Mutating an antibody Fv against a bacterial transposase

Target transposase: MIALPSGVRIYLVAGVTDMRKGFDGLAALVQQALAKNAFSGQLFVFRGRRGDRIKVLWWDGQGLCLYAKRLERGRFIWPQVREGAVHLTAAQLSMLLEGIDWRLPQRTFDPQCAA

Starting Fv, numbered sequentially along each chain: VH: DVQLQESGPSLVKPSQTLSLTCSVTGDSVTSDYWSWIRKFPGNRLEYMGYVSYSGDAYYNPSLKSRISITRDTSKNQYYLDLNSVTTEDTATYYCANLLLDYWGQGTLVTVSA VL: DIVLTQSPATLSVTPGNSVSLSCRASQSLIFFLHWYQQKSHESPRLLIKYINELESGIPSRFSGSGSGTDFTLSINSVETEDFGMYFCQQTLERPRTFGGGTKLEIK

The two are predicted to dock like this:
Amino acid sequence: MIALPSGVRIYLVAGVTDMRKGFDGLAALVQQALAKNAFSGQLFVFRGRRGDRIKVLWWDGQGLCLYAKRLERGRFIWPQVREGAVHLTAAQLSMLLEGIDWRLPQRTFDPQCAA
Amino acid sequence: DVQLQESGPSLVKPSQTLSLTCSVTGDSVTSDYWSWIRKFPGNRLEYMGYVSYSGDAYYNPSLKSRISITRDTSKNQYYLDLNSVTTEDTATYYCANLLLDYWGQGTLVTVSA
Amino acid sequence: DIVLTQSPATLSVTPGNSVSLSCRASQSLIFFLHWYQQKSHESPRLLIKYINELESGIPSRFSGSGSGTDFTLSINSVETEDFGMYFCQQTLERPRTFGGGTKLEIK
Repeated sequence: MIALPSGVRIYLVAGVTDMRKGFDGLAALVQQALAKNAFSGQLFVFRGRRGDRIKVLWWDGQGLCLYAKRLERGRFIWPQVREGAVHLTAAQLSMLLEGIDWRLPQRTFDPQCAA
Repeated sequence: DVQLQESGPSLVKPSQTLSLTCSVTGDSVTSDYWSWIRKFPGNRLEYMGYVSYSGDAYYNPSLKSRISITRDTSKNQYYLDLNSVTTEDTATYYCANLLLDYWGQGTLVTVSA
Repeated sequence: DIVLTQSPATLSVTPGNSVSLSCRASQSLIFFLHWYQQKSHESPRLLIKYINELESGIPSRFSGSGSGTDFTLSINSVETEDFGMYFCQQTLERPRTFGGGTKLEIK
């Protein structure tokens, strides 16, 4: 069991995810489409088609956890990469969730870190 | 290293505007987000808001549009304006970066008739 | 707003003993929970970020733990320089909020 958050990786999943998916559907997407382990303790971040919904999936060592947020106005800022995943730091994820441009300065963001 | 220093009046009358300056040294005001935080008597901390590297700002809704946070890139400073103050705005005001790992020394502002 | 409730409000301890300070959130924070120390007449100092990442320059006697809504700051073998206020803070959702603080004082 890997202790959070030290050593944890955060994957921003490129593209659009069906926001009707729950725990099992998102875990299956992680394992089947990304070839990653949904139970590894790593965080997986998904955005819906309209860009106003986000889900974060992770295993906390005892259970599969899901965080969901819908913006009443605006869209989450997302990478232009169409497939794979982008690695984020914890600070970048915090910025993303707060609606801040997490890509700033440009050197805090590397979109080439796809899975 | 980054250093932050607050400046401004220590006494403001009710209904006036409280105006503070934060001077940033060791980094450019355009390379981070810059925050204002205040600590009330009784040790309650409130995150007031920030200004971004591009000049966009976020404000805590609790301040009811009384707040403005701006910056001046040529002076490497950013500012707090809080209008229509009351005695409940008496607090120590701090400037800090977004991640709150660099803090100014703090400046006590008393709102009193 | 996300409410952070710290307990106890005051904690009296003899130097050399260990203590734990509690912070409880009104909703899950994932891992966006941070701890600050503020001594008298000083600015707050970041101790621990993201539940358990010790900030550079902070002594290893400080540690953080918890998940979801329940978080703990632990100080192993308290030193006289550790007395002061301790605050938790969340950065998951706007507005960013702080707990009400725990005062650590000498007994």

All structures and outcomes here are computed predictions, not experimental measurements.

Q: What does light F31→V + F32→H do to the starting design?

A: It gives a predicted loss, so the start remains the reference, the best design so far. Light F31 rests against target P5, I10, L43 and A90, and light F32 against target L93, S94 and L97. The variant cannot be placed reliably, but smaller or more polar side chains plausibly cover this largely hydrophobic surface less well.

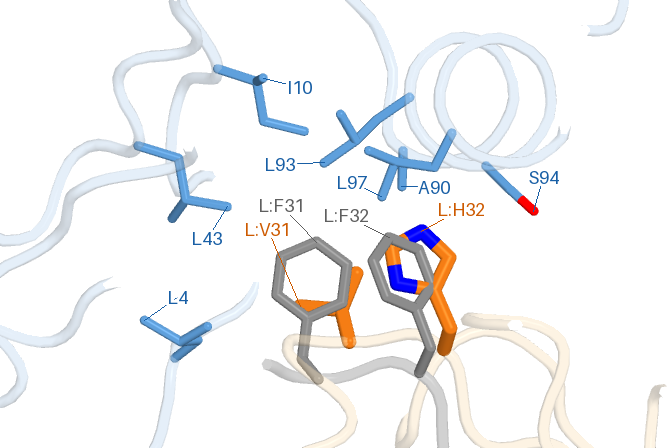
Light F31→V + F32→H, with old side chains gray, new ones orange and target residues, including I10, L43 and L97, blue. Only one of the repeated predictions is pictured each time, with dashes for its possible hydrogen bonds; only those that persist from model to model count as bonds in the text.

Q: How does heavy Y33→E fare?

A: It comes out behind in the prediction. The tyrosine lies against target I100, a nonpolar partner that probably suits a charged glutamate poorly, although the variant's binding position is uncertain.

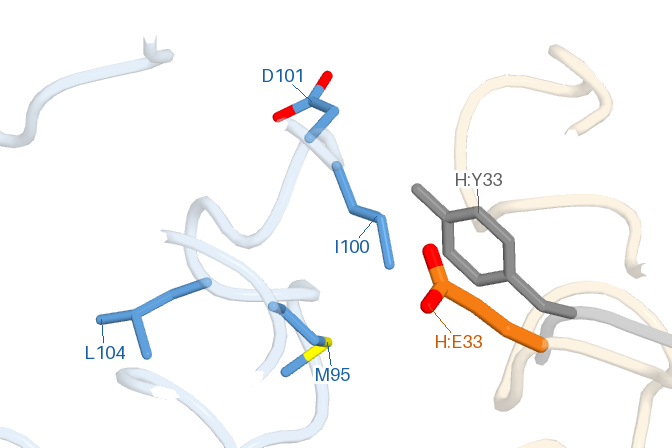
Heavy Y33→E beside target M95, I100, D101 and L104.

Q: What about light Y50→R + R96→K?

A: The pair is predicted to be damaging. Light Y50 contacts target A90, while light R96 lies against target E98 and forms a salt bridge with it. Lysine keeps that positive charge, whereas arginine replaces a ring, but with no dependable model of the complex, neither mutation can be singled out.

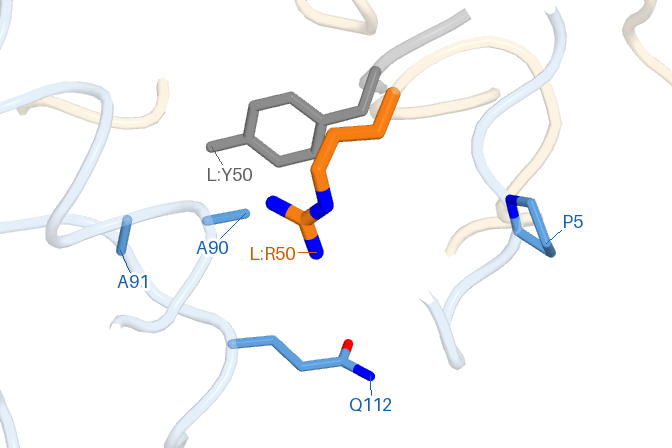
Light Y50→R near target P5, A90, A91 and Q112.

Q: What follows from heavy Y33→S + light S28→R + light F32→L + light Y50→K?

A: A predicted loss follows, with no clear binding arrangement. Light S28 only grazes target W58, but the three aromatic residues together cover target I100, L93, S94, L97 and A90. Removing their rings is a likely cost.

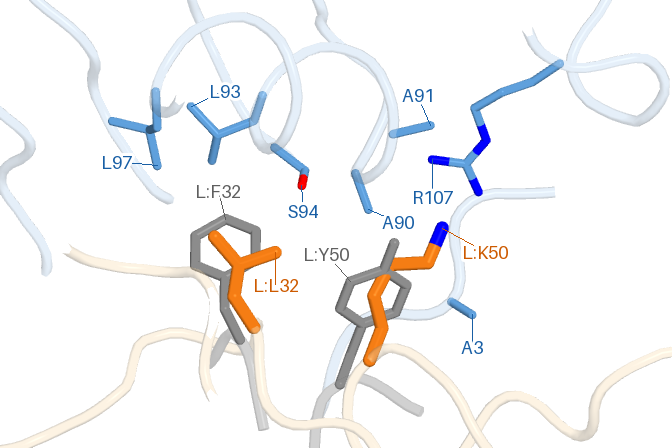
Light F32→L + Y50→K with target A90, L93, S94 and L97.

Q: How does heavy L98→A + light I30→R compare?

A: It falls behind in the prediction. Heavy L98 meets target M95 and I100, and light I30 meets target V56, W58 and Y67. The new contacts are uncertain, though trimming one hydrophobic side chain and charging the other could disturb both patches.

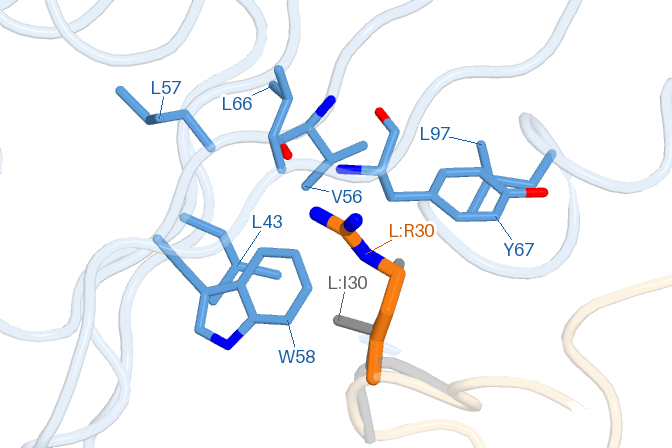
Light I30→R, overlaid on the reference pose, near target V56, W58 and Y67.

Q: What happens with light R94→H alone?

A: This is predicted to be damaging. Arginine lies along target E98 and hydrogen-bonds to its backbone. The shorter, mostly neutral histidine may be unable to do the same, but its placement is unresolved.

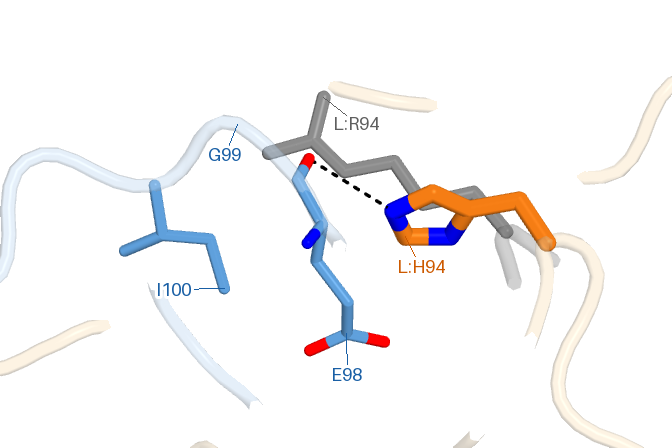
Light R94→H beside target E98, G99 and I100.

Q: What does heavy L99→F change?

A: It brings a predicted gain and becomes the reference. Leucine only brushes target A91, whereas phenylalanine sits against both A91 and M95, suggesting that the larger ring fills space beside this helix. The binder shifts, and light T91 gives up a hydrogen bond to target S94.

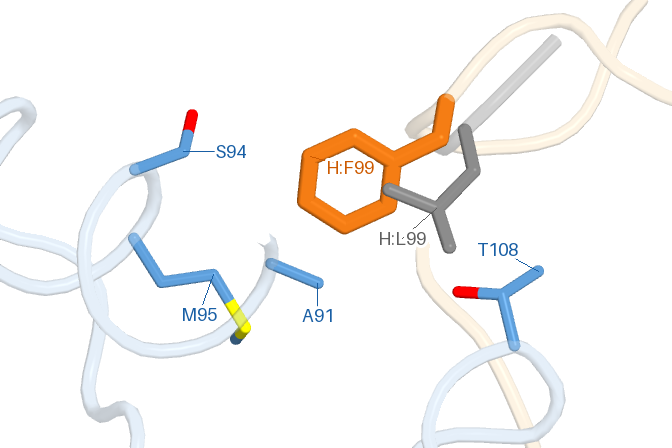
Heavy L99→F with target A91, S94, M95 and T108.

Q: And heavy S54→R + light R96→K?

A: The pair comes out ahead in the prediction, and both mutations are carried forward. Heavy position 54 has no stable target contact before or after, and light K96 keeps the salt bridge to target E98. The benefit may be indirect: as the binder moves, light R94 also pairs with that glutamate, and light F31 reaches target L93.

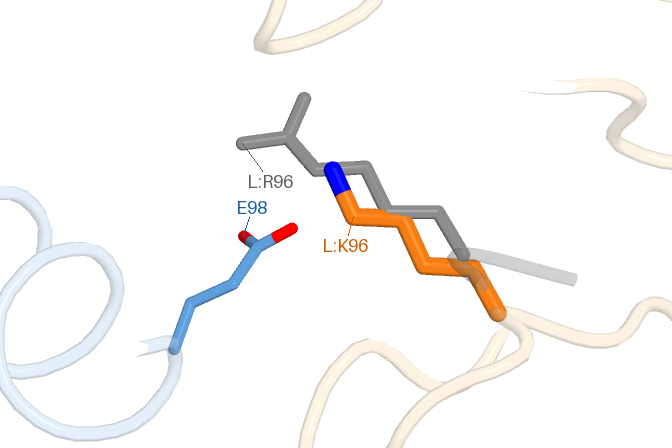
Light R96→K beside target E98.

Q: Where does heavy D32→N + L100→F lead?

A: It leads to a large predicted loss. Neutral asparagine drops the salt bridge that heavy D32 makes with target R107, the likely cause. Heavy position 100 offers no lasting contact here as either leucine or phenylalanine.

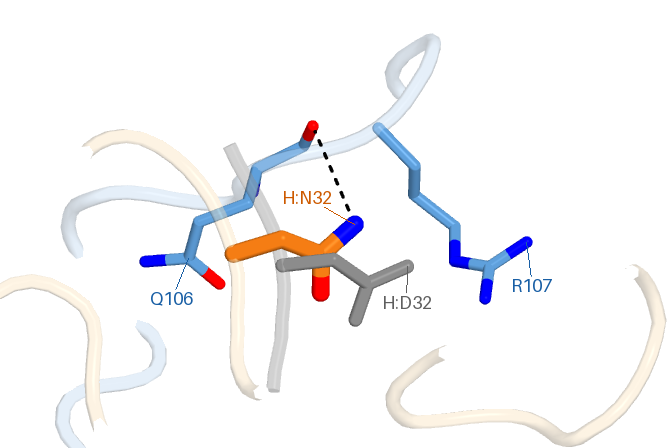
Heavy D32→N near target Q106 and R107.

Q: What comes of heavy D32→I + heavy Y33→F + heavy Y50→H + light S28→T?

A: The set is predicted to be very damaging. The salt bridge to target R107 disappears, as do heavy Y50's faint contacts and light F31's contact with target L93. Heavy F33 still meets target I100, and light T28 still skims target W58, so the lost charge pair is a plausible contributor.

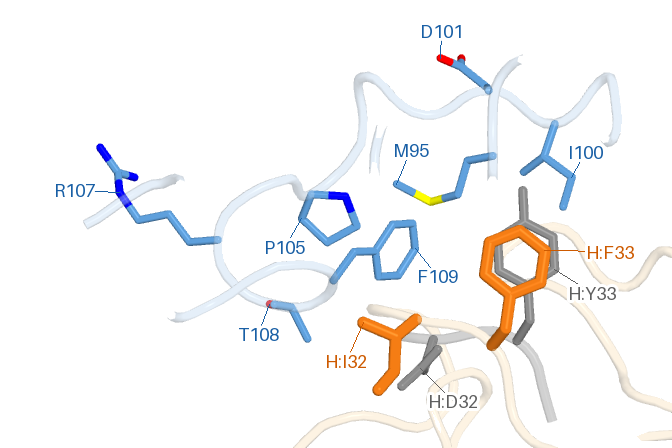
Heavy D32→I + Y33→F with target M95, I100, P105 and R107.

Q: How does light R94→T turn out?

A: The result is a predicted loss. Threonine still touches target E98 in a shifted complex but cannot form the salt bridge, suggesting that charge matters here beyond simple contact.

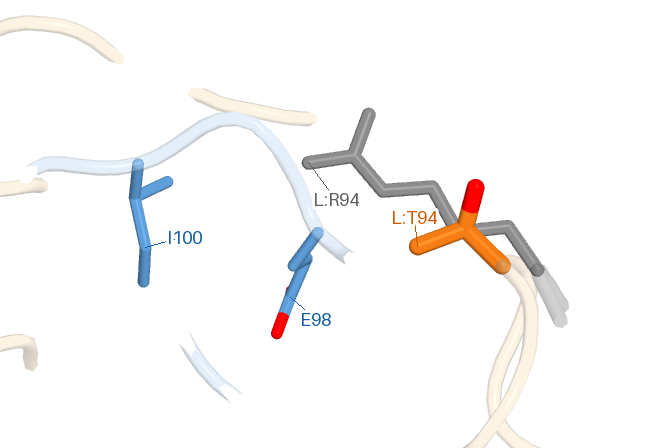
Light R94→T beside target E98 and I100.

Q: What is the effect of heavy V29→I + F99→L?

A: It comes out far behind in the prediction, without a reliable placement. Heavy V29 has no regular target partner, so suspicion falls on removing the heavy F99 ring from target A91 and M95.

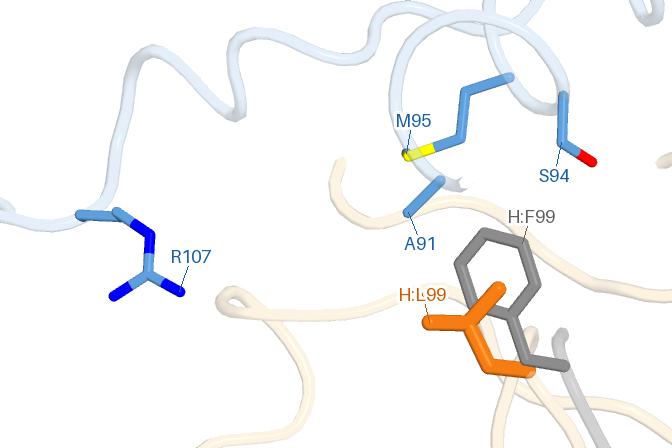
Heavy F99→L near target A91, S94, M95 and R107.

Q: What about light L29→I + F32→A + L92→I + R94→T?

A: The predicted loss is large, and the new geometry is uncertain. The step removes the ring against target L93, S94 and L97 and a positive charge facing target E98. It also reshapes light L92, which meets target Y67, and light L29, which has no stable contact. Their separate costs are unknown.

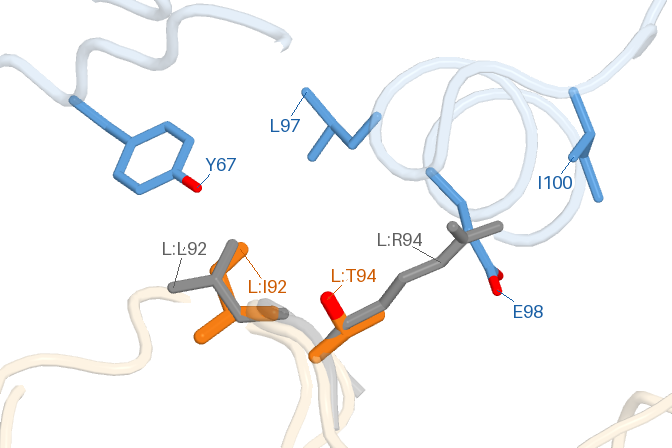
Light L92→I + R94→T, overlaid on the reference pose, with target Y67, L97 and E98.

Q: What does heavy D32→N do by itself?

A: It is predicted to be strongly damaging. Asparagine is similar in size but uncharged, and it merely grazes target R107. The binder shifts, and light K96 also loses its salt bridge to target E98. In this reference, the aspartate appears to anchor the wider arrangement.

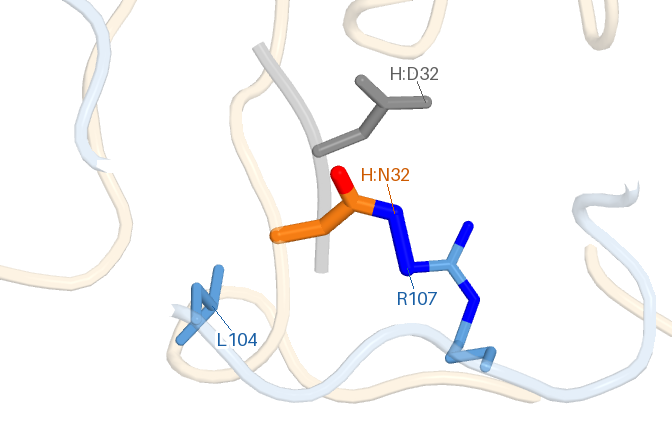
Heavy D32→N beside target L104 and R107.

Q: And heavy F99→L by itself?

A: It gives a large predicted loss. Close contact with target A91 and M95 dwindles to a faint touch on A91, supporting the idea that this spot needs the ring's bulk.

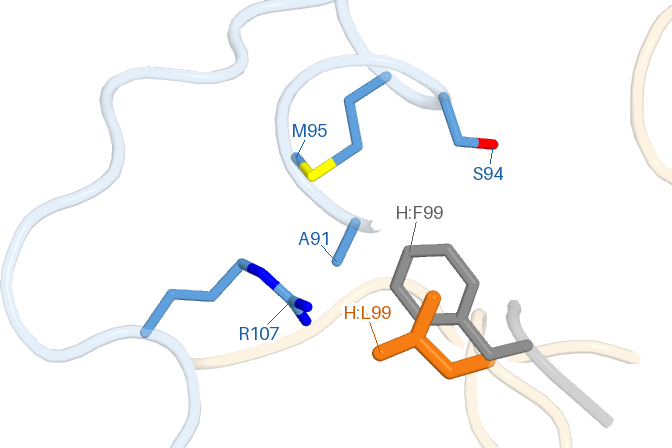
Heavy F99→L with target A91, S94, M95 and R107.

Q: How does heavy D32→N + heavy L100→F + heavy D101→F + light F31→L fare?

A: It comes out far ahead in the prediction, and all four mutations enter the reference. The binder repositions, and heavy F100 nestles against target A91, M95, P105, Q106 and R107, where leucine had no stable contact. Heavy Y33 gains contact with target M95 and P105 and a hydrogen bond to the backbone of target D101.

This packing seems to outweigh the lost salt bridge between heavy D32 and target R107, and light L31's looser fit near target L43 and A90. Heavy position 101 engages nothing on the target before or after. Since heavy D32→N + L100→F alone is a large predicted loss, heavy D101→F, light F31→L or both probably allow the new fit.

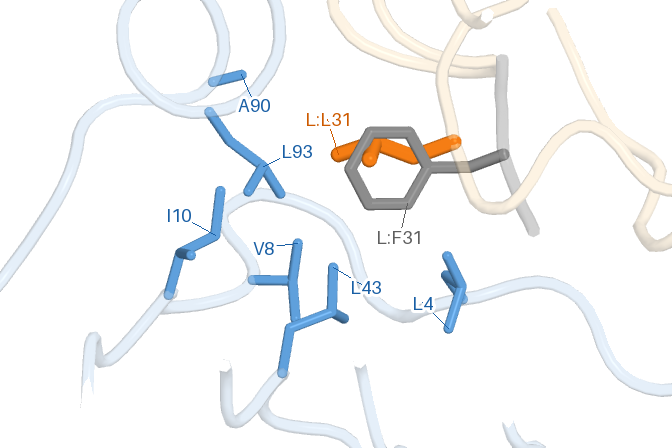
Light F31→L among target V8, I10, L43, A90 and L93.

Q: What happens with heavy F100→L + light F32→L + light E93→Q + light R94→K?

A: The step is predicted to be highly damaging. Heavy L100 only brushes target R107, light L32 keeps just target S94, and light Q93 loses the hydrogen bond to target Y67. Heavy Y33 and Y53 lose their hydrogen bonds to target D101 as the binder moves. Light K94 preserves the salt bridge to target E98, heavy D27 pairs with target R107, and light L31 gains target I10 and L43, apparently without making up the difference.

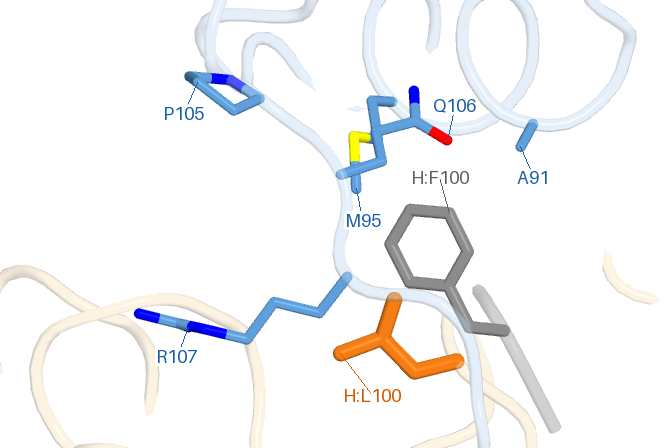
Heavy F100→L among target A91, M95, P105, Q106 and R107.

Q: How does heavy N32→D + F100→L compare?

A: It lands far behind in the prediction. The restored aspartate does not recover its salt bridge, and leucine again only skims target R107. Heavy Y102 loses its hold on target R107 and T108, while heavy Y33 trades target P105 for L104. The missing ring is the likeliest cause, though it is not tested alone.

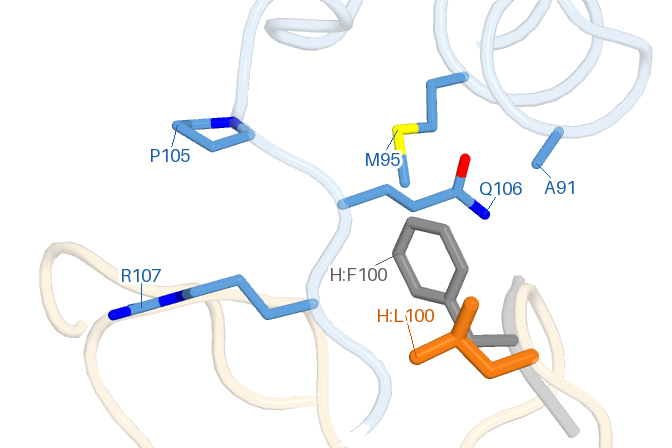
Heavy F100→L beside target A91, M95, P105, Q106 and R107.

The best design overall carries heavy D32→N + S54→R + L99→F + L100→F + D101→F and light F31→L + R96→K. It shows a large predicted gain over the start, with a confidently modelled interface.

Its sequence: VH: DVQLQESGPSLVKPSQTLSLTCSVTGDSVTSNYWSWIRKFPGNRLEYMGYVSYRGDAYYNPSLKSRISITRDTSKNQYYLDLNSVTTEDTATYYCANLFFFYWGQGTLVTVSA VL: DIVLTQSPATLSVTPGNSVSLSCRASQSLILFLHWYQQKSHESPRLLIKYINELESGIPSRFSGSGSGTDFTLSINSVETEDFGMYFCQQTLERPKTFGGGTKLEIK

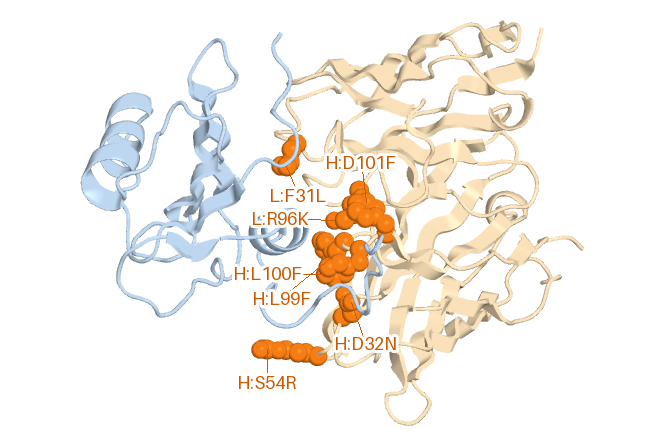
The whole final complex, with the target pale blue, the binder pale orange and side chains that differ from the start as orange spheres.

The predictions favor aromatic bulk against the target's helical A90 to E98 stretch and the loop beyond it. Heavy F99, which covers target S94, M95, E98 and I100, has the clearest support. Heavy F100 spans helix and loop, but only with suitable accompanying mutations. Light F32 and Y50 lie along the helix, while heavy Y33, Y53 and Y102 combine packing with hydrogen bonds to the loop. Hydrophobic light I30 and L92 meet target Y67, to which light E93 hydrogen-bonds.

They also favor complementary charges: positive side chains at light 94 and 96 for target E98, and an acidic partner for target R107, supplied earlier by heavy D32 and in the final model by light E55. Heavy R54 pairs with target D101, though it sits near the like charge of target R103, as light K49 does near target R107.

The predictions argue against shrinking the central rings, placing charges on hydrophobic patches, or removing a salt bridge without new packing to compensate.